The target is the Roadblock/LAMTOR2 domain-containing protein from Nitrososphaera.

Target sequence: MDHASLCKAVAALHGNIQAAVVVSNGEMIARHVRQGVPIPPTTELEKLFMRAEVFVGMTKQSDHLFGRTGYVMTNHEMLDTFIFSIPDNSVLILPIVNPYNHDELLDKVGSLLGVKFGW

Starting minibinder sequence: SKQEEKMKKWFELFPKLSALLDKVLDKQDEGTLTEDDVEELQSLMDQMADVSGGSYIDRVYIKNGKLKLSSIEFRN

Co-folded model of the target and the binder:
Amino acid sequence: MDHASLCKAVAALHGNIQAAVVVSNGEMIARHVRQGVPIPPTTELEKLFMRAEVFVGMTKQSDHLFGRTGYVMTNHEMLDTFIFSIPDNSVLILPIVNPYNHDELLDKVGSLLGVKFGW
Amino acid sequence: SKQEEKMKKWFELFPKLSALLDKVLDKQDEGTLTEDDVEELQSLMDQMADVSGGSYIDRVYIKNGKLKLSSIEFRN
């Protein structure tokens, strides 16, 4: 599945998903933004992408200590952001607003990515 | 154990990395980001890679006044 198709499929998993974005080497290489969702200024987006890549990259470098990295999640007052490691050193960024079921979301995303997020 | 000591070191370093990254990104917004800032960030990332056993090499650099990330993955 190409990255553009992945973004559309992930965004369709739950009505509260605001967008799905694939980032590689600091660049947005694919996206799907739900209609009506405001897009932050470009400078803010670039910082969000850099933070996402660094956090996943640092966590993956520590797999010898903690086991395989599944995902990184950040919780904010307005929304949650999930950051998944995907092939070719890329990340999938998934902002979602509450309410949603965490386990159901992770199961559905995992099925699309061909991975299982543990418990 | 040595694994427990590495985990403790990793937890000590990660908050420092997060703070340094925020500082670097603030300097990027201000137009004051320098090679020395990026070298400081790279040094901290290298310390974390040492704790992890060196499986991956992350490289940061400046392009057009902006921080960029390039990752080189090695298998252990």
């Amino acid at each position: 599945m190409d990255h553009a198709s992945l973004c559309k499929a992930v965004a369709a998993l739950h009505g509260n998903i605001q967008a799905a974005v694939v980032v590689s080497n600091g660049e947005m290489i694919a996206r799907h933004v739900r209609q009506g969702v405001p897009i932050p200024p470009t400078t803010e987006l670039e910082k969000l992408f850099m933070r996402a890549e660094v956090f996943v990259g640092m966590t993956k470098q520590s797999d010898h200590l903690f086991g395989r990295t599944g995902y990184v999640m950040t919780n904010h007052e307005m929304l949650d952001t999930f950051i998944f490691s995907i092939p070719d050193n890329s990340v999938l960024i998934l902002p979602i607003v509450n309410p949603y079921n965490h386990d159901e979301l992770l199961d559905k995303v995992g099925s699309l990515l061909g991975v299982k997020f543990g418990w | 154990s040595k694994q427990e000591e590495k985990m403790k070191k990793w937890f000590e370093l990660f908050p420092k990395l997060s703070a340094l990254l925020d500082k670097v990104l603030d300097k990027q917004d201000e137009g004051t980001l320098t090679e020395d800032d990026v070298e400081e960030l790279q040094s901290l990332m290298d310390q974390m890679a040492d704790v992890s056993g060196g499986s991956y090499i992350d490289r940061v650099y400046i392009k057009n006044g902006k921080l960029k990330l390039s990752s080189i993955e090695f298998r252990n």

All structures and effects on binding described here are a prediction model's estimates, not measurements.

Round 1 makes the change Q28M in the binder's first helix, where Gln28 only grazes target Lys47. Q28M leaves the predicted hold on the target looser than that of the starting design, which remains the parent sequence. The variant cannot be placed reliably on the target, and so marginal an original contact does little to explain the loss.

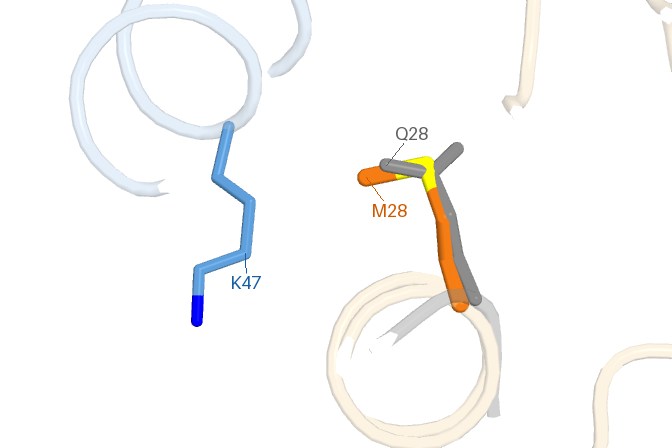
Q28M beside target Lys47, with the old side chain in gray, the new one in orange and target residues in blue. Each close-up shows one of several predicted models, with close polar atoms joined by dashes; some don't hold up in repeat predictions, and the text doesn't count them.

Round 2 tests L25S. Leu25, also in the first helix, rests against target Lys47, Met50 and Arg51. With L25S, the modelled hold loosens sharply, and no dependable complex emerges. Serine is probably too small and polar to cover the methionine and the aliphatic stems of the basic side chains.

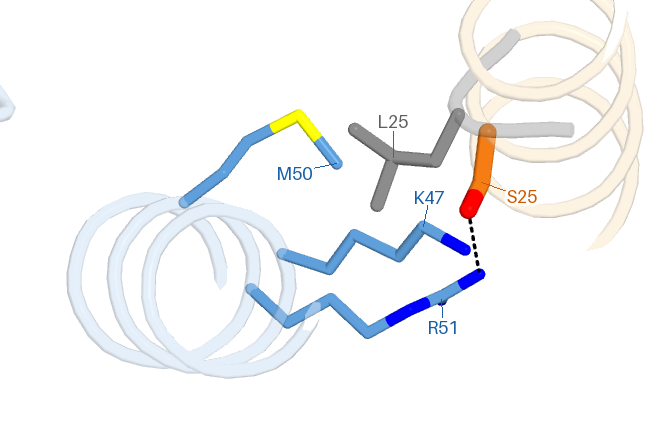
L25S with target Lys47, Met50 and Arg51.

Round 3 introduces W10E earlier in that helix, where Trp10 hydrogen-bonds to target Ser62 and lies against Ser62 and Phe66. The variant greatly reduces predicted binding, and its position on the target is uncertain. Glutamate can form hydrogen bonds, but it presumably cannot replace a broad ring on a largely nonpolar surface.

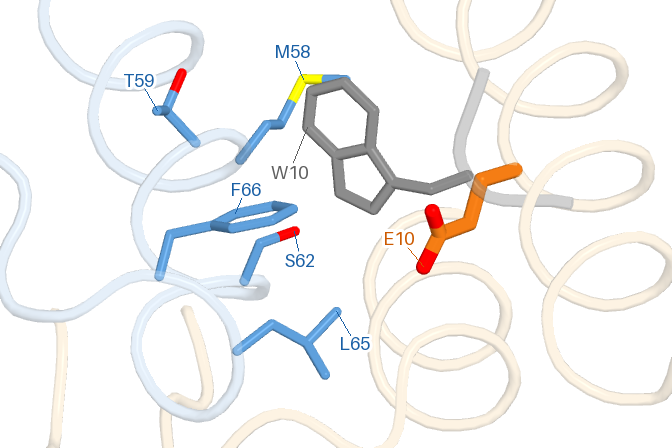
W10E with target Met58, Thr59, Ser62, Leu65 and Phe66.

Round 4 tests L21V at a first-helix leucine that contacts target Arg51 and Val54. L21V leaves the computed hold much looser than the parent's, with no reliable docking. Valine is still hydrophobic, so its shorter reach or its β-branching, which helices tolerate less well, is the likely cause.

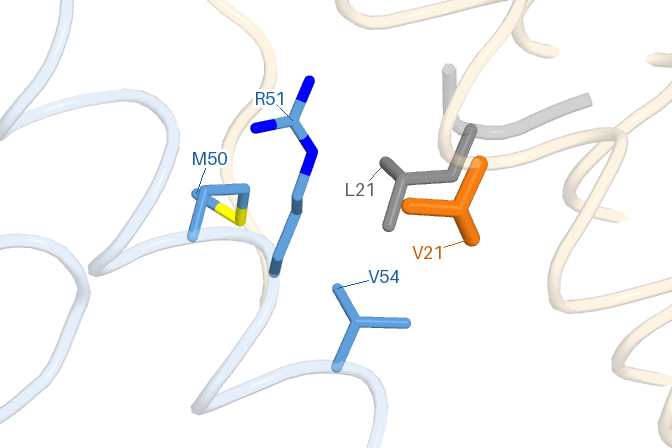
L21V with target Met50, Arg51 and Val54.

Round 5 makes the change M48W in the second helix, where Met48 lies against target Met58. With M48W, the predicted hold loosens, and the binder's placement becomes uncertain. A rigid indole may not fit a space that flexible methionine can adapt to.

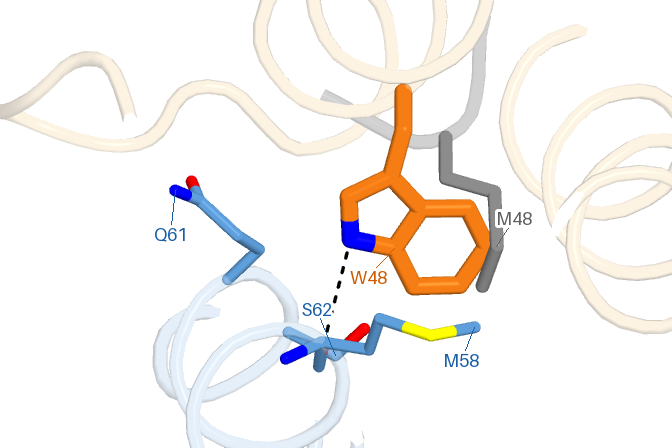
M48W with target Met58, Gln61 and Ser62.

Round 6 returns to Leu21, the neighbor of target Arg51 and Val54, with L21N. This variant strongly reduces modelled binding and gives no trustworthy arrangement of the chains. Asparagine is branched like leucine but polar. Taken with L21V, the result suggests that the site needs both leucine's shape and its nonpolar character.

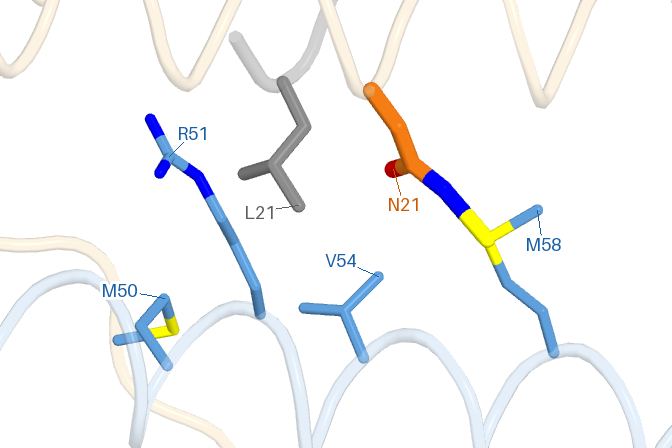
L21N with target Met50, Arg51, Val54 and Met58.

Round 7 tests E73D in a loop near the binder's C-terminus, where Glu73 brushes target Asn89. E73D leaves the predicted hold about as it was, and the parent sequence is kept. Asp73 has no persistent target partner, and binder Tyr56 stops resting on target Gln61. Shortening a peripheral side chain while keeping its charge appears to matter little.

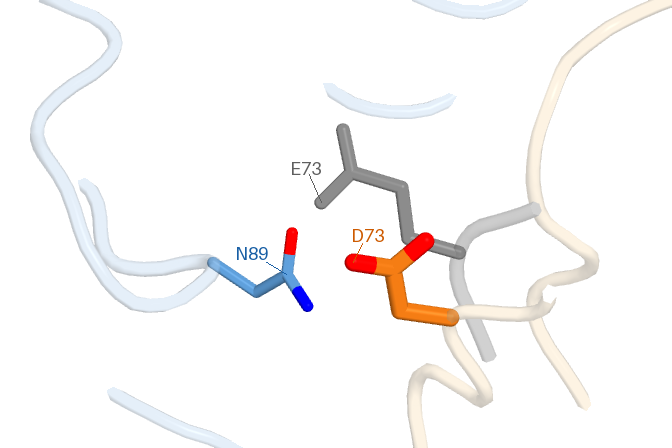
E73D beside target Asn89.

Round 8 introduces M45K in the second helix, where Met45 contacts target Met58. With M45K, the computed hold loosens greatly, and the model finds no convincing complex. Lysine is similar in length but probably brings a charge into a hydrophobic cluster, which could disturb the interface or the binder's own core.

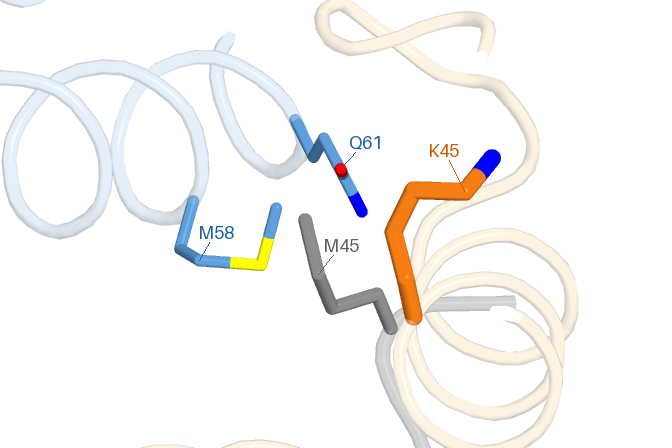
M45K with target Met58 and Gln61.

Round 9 tests K68R in the binder's second strand, where Lys68 makes only glancing contact with target Met50. The variant reduces predicted binding and has no well-defined placement. The charge is unchanged, so the bulkier guanidinium group may be responsible, although the contacts do not establish this.

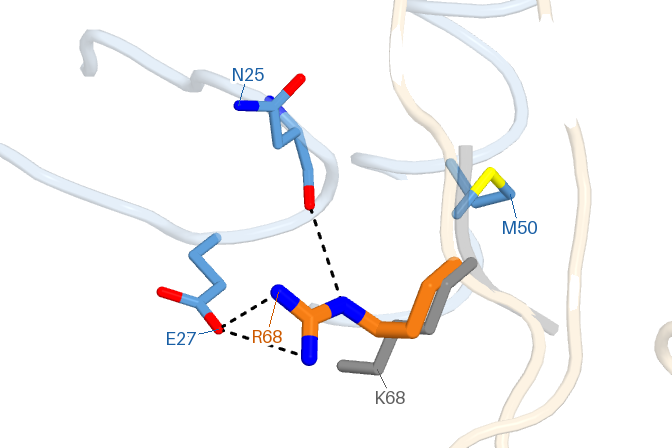
K68R with target Asn25, Glu27 and Met50.

Round 10 makes the change S71K further along that strand, where Ser71 only just reaches target Asn25 and Asn89. S71K leaves the predicted hold much tighter, and the variant becomes the parent sequence. Lys71 forms a salt bridge with target Glu53 and a hydrogen bond to the backbone of target Asn89. In the binder's nearby loop, Tyr56 now meets target Asn89, while Ile57 lies against target Gly57 and bonds through its backbone to target Gln61. The contact of binder Met45 with target Met58 and the backbone bond of binder Ser52 to target His64 are lost. The long, positive side chain apparently reaches partners that serine cannot, and may help seat the loop.

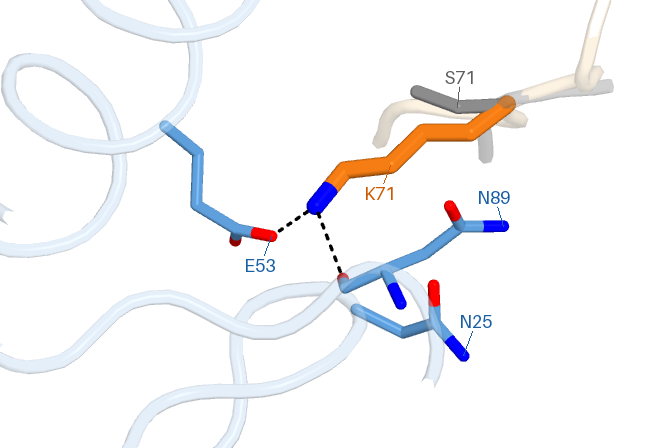
S71K with target Asn25, Glu53 and Asn89.

Round 11 tests Y56R in that loop. Tyr56 lies across target Gly57, Lys60, Gln61 and Asn89, with a backbone hydrogen bond to Gln61 and another hydrogen bond to Asn89. With Y56R, the modelled hold loosens markedly. Arg56 merely skims Gln61. Binder Met45 and Ser52 regain the contacts just lost, but Ile57 loses its backbone bond, and binder Leu25 and Leu69 part from target Met50 and Val54, respectively. The flat ring probably fits the shallow surface over Gly57 in a way that a flexible chain does not.

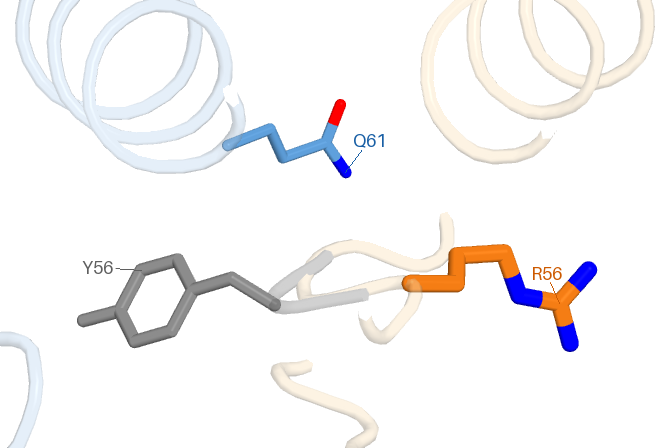
Y56R near target Gln61, with the old binder superposed on the new pose.

Round 12 replaces the same tyrosine, which spans target Gly57, Lys60, Gln61 and Asn89, through Y56Q. The variant reduces predicted binding. Gln56 also retains only a faint contact with Gln61. Binder Met45 returns to target Met58, but the Ile57 backbone bond and the Leu69 contact with target Val54 again disappear. Hydrogen-bonding capacity alone seems unable to replace the ring. The larger loss with arginine might reflect its charge near target Lys60.

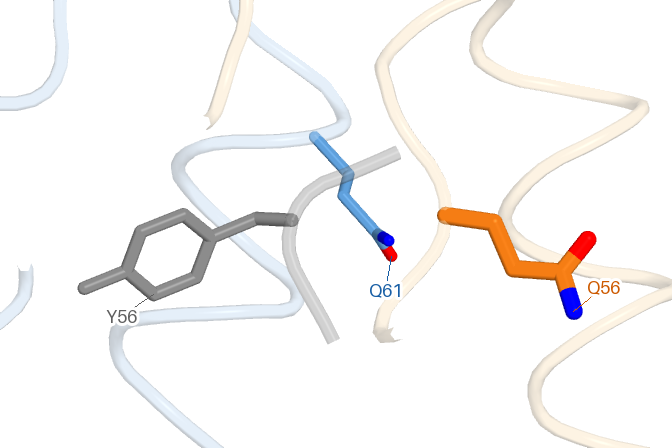
Y56Q near target Gln61, with the old binder superposed on the new pose.

Round 13 tests I57V at the next loop position, where Ile57 covers target Gly57 and makes a backbone hydrogen bond to target Gln61. I57V leaves the computed hold looser than the parent's. Val57 scarcely reaches Gln61, binder Tyr56 loses its packing against target Gly57 and Asn89, and binder Leu69 leaves target Val54. Isoleucine's extra carbon probably fills space beside the glycine and helps position the whole loop.

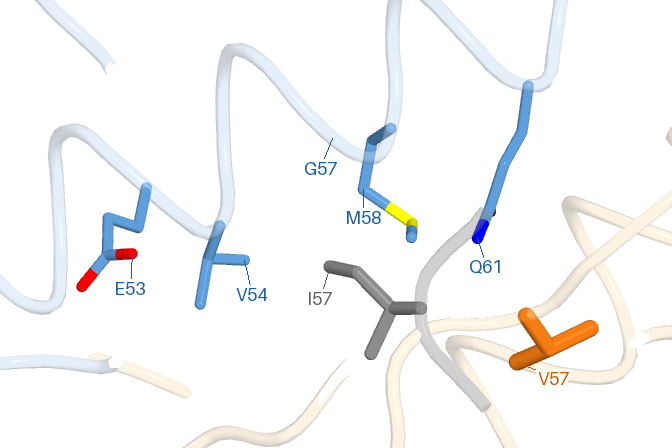
I57V with target Glu53, Val54, Gly57, Met58 and Gln61.

Round 14 introduces L25F at the leucine that sits against target Lys47, Met50 and Arg51. With L25F, the predicted hold loosens substantially. Phe25 keeps the same partners, but binder Trp10, Ser18 and Asp29 lose their packing against target Phe66, Phe55 and Lys47, respectively. New contacts from binder Gln3, Met45 and Ser52 evidently do not compensate. The ring may displace the first helix, and together with L25S this points to a site sized for leucine.

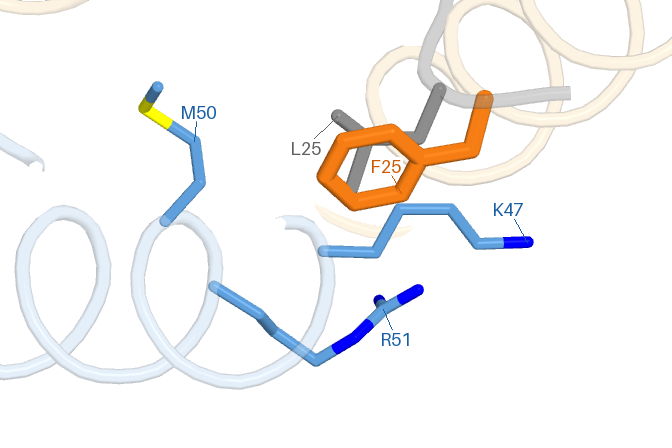
L25F with target Lys47, Met50 and Arg51.

Round 15 tests D29A in the first helix. Asp29 touches target Lys47 and forms a salt bridge with it, but also lies close to the like charge of target Glu44. The variant improves predicted binding and becomes the parent sequence, retaining S71K. Ala29 hardly contacts Lys47. In the binder's second strand, Lys68 now rests against target Asn25 and hydrogen-bonds to its backbone, and Leu69 adds a backbone bond to the same residue. Relief of the repulsion, perhaps aided by alanine's preference for helices, seems to outweigh the lost salt bridge.

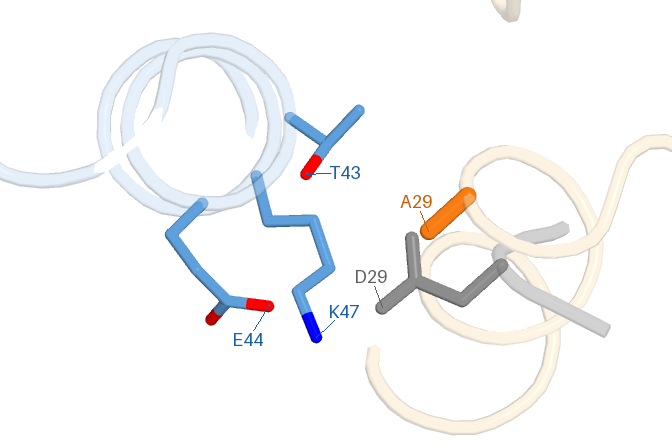
D29A with target Thr43, Glu44 and Lys47.

Round 16 makes the change S52A in the second helix, where Ser52 hydrogen-bonds to the backbone of target Gln61 and touches target Ser62. S52A leaves the modelled hold tighter, and it joins S71K and D29A in the parent sequence. Ala52 nestles against Gln61 and makes a backbone hydrogen bond to target His64. Binder Trp10 leaves Ser62 to lie on target Met58 and hydrogen-bond to Gln61. Binder Met45 gains contact with target Val54, while binder Lys6 loses target Leu65. The hydroxyl appears dispensable, and removing it may let the helices settle more snugly.

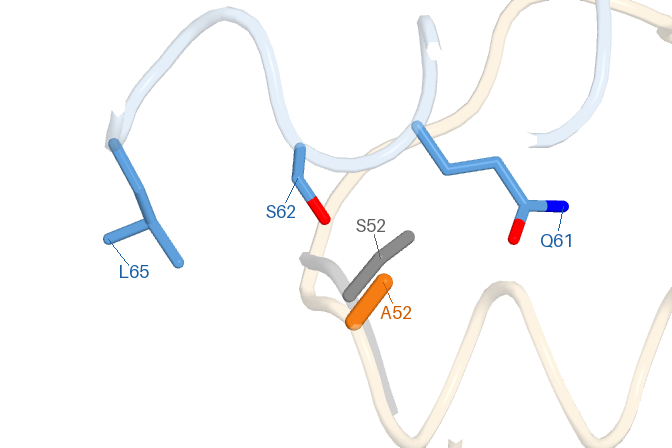
S52A with target Gln61, Ser62 and Leu65.

Round 17 tests F14I in the first helix, where Phe14 meets target Phe55. With F14I, the predicted hold loosens sharply. Ile14 contacts target Met58 instead, binder Ser18 separates from Phe55, and binder Met45 loses target Val54 and Met58. The aromatic pairing probably supports the surrounding hydrophobic cluster in a way that a shorter, branched side chain cannot.

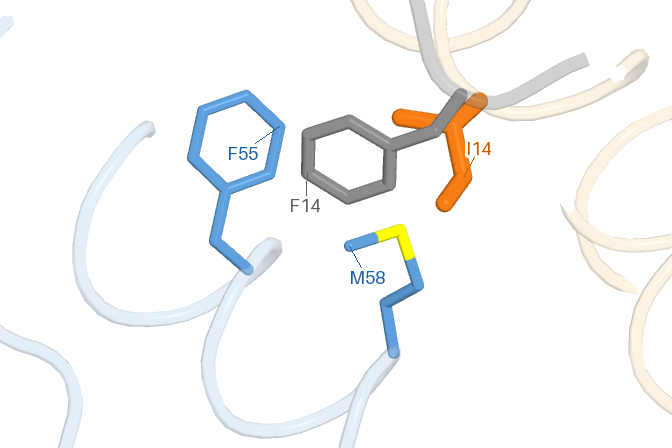
F14I with target Phe55 and Met58.

Round 18 introduces M48P at the second-helix methionine that adjoins target Met58. The variant greatly reduces computed binding. Pro48 only brushes target Gln61. Binder Met7 and Phe14 pick up target Leu65 and Met58, respectively, but the Trp10 and Ala52 hydrogen bonds and the Met45 contact with target Val54 are lost. Proline lacks methionine's reach and has no amide hydrogen, so it likely both vacates the site and distorts the helix.

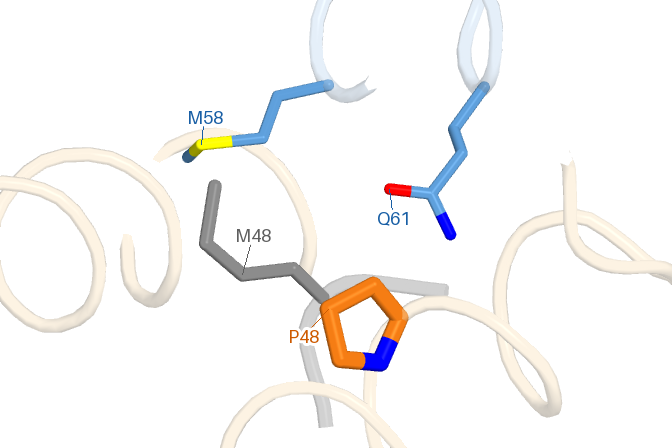
M48P with target Met58 and Gln61.

Round 19 tests K66A in the second strand, where Lys66 forms a salt bridge with target Glu46. K66A leaves the predicted hold far looser than the parent's. Ala66 makes no lasting target contact. Binder Leu25, Ala52 and Tyr56 lose their links to target Arg51, His64 and Gly57, respectively, while binder Met7, Trp10 and Ser55 find new partners. The salt bridge probably anchors this edge of the interface, and its removal may let the binder shift.

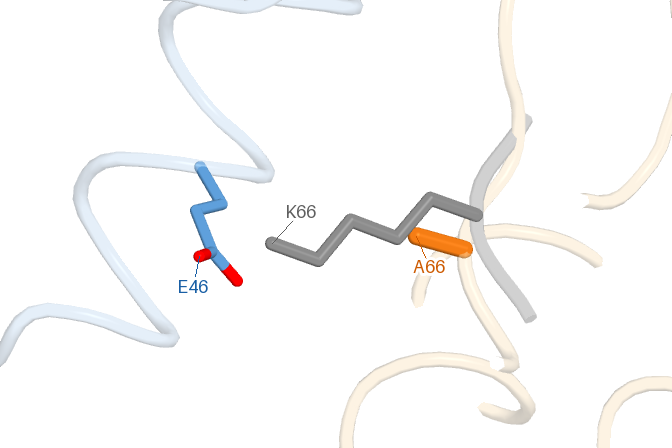
K66A beside target Glu46.

The best design overall is the round 16 variant, D29A+S52A+S71K. It is predicted to bind far better than the starting design, and its interface is modelled with confidence.

Final sequence: SKQEEKMKKWFELFPKLSALLDKVLDKQAEGTLTEDDVEELQSLMDQMADVAGGSYIDRVYIKNGKLKLSKIEFRN

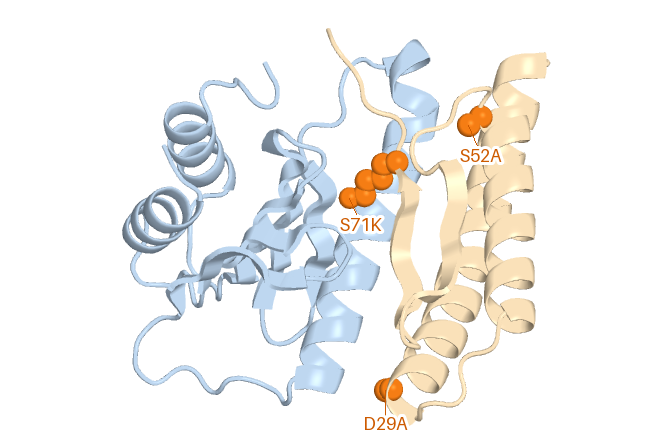
The final complex, with the target in pale blue, the binder in pale orange and the side chains that differ from the start as orange spheres.

The predictions favor a binder that covers the target's helical surface at Met50, Val54, Phe55 and Met58 with closely fitted nonpolar side chains. In this scaffold that means leucine at 21 and 25, methionine at 45 and 48, and the aromatic rings of Trp10 and Phe14. Tyr56 and Ile57 suit the shallow surface around target Gly57, and alanine is preferred to serine at binder position 52, beside target Gln61.

Around this core, the predictions favor binder Lys66 and Lys71, paired with target Glu46 and Glu53. Lysine is also preferred to arginine at binder position 68, which in the final model bonds to target Asn25 and forms a salt bridge with target Glu27. Binder Asp22 and Asp26 complement target Arg51 and Lys47, although neither was varied. The models disfavor an acid at binder position 29 near target Glu44, polar or charged replacements for the nonpolar and aromatic contacts, and proline within the second helix. They also disfavor hydrophobic substitutes that are larger or smaller than the fitted side chain, even by a single carbon.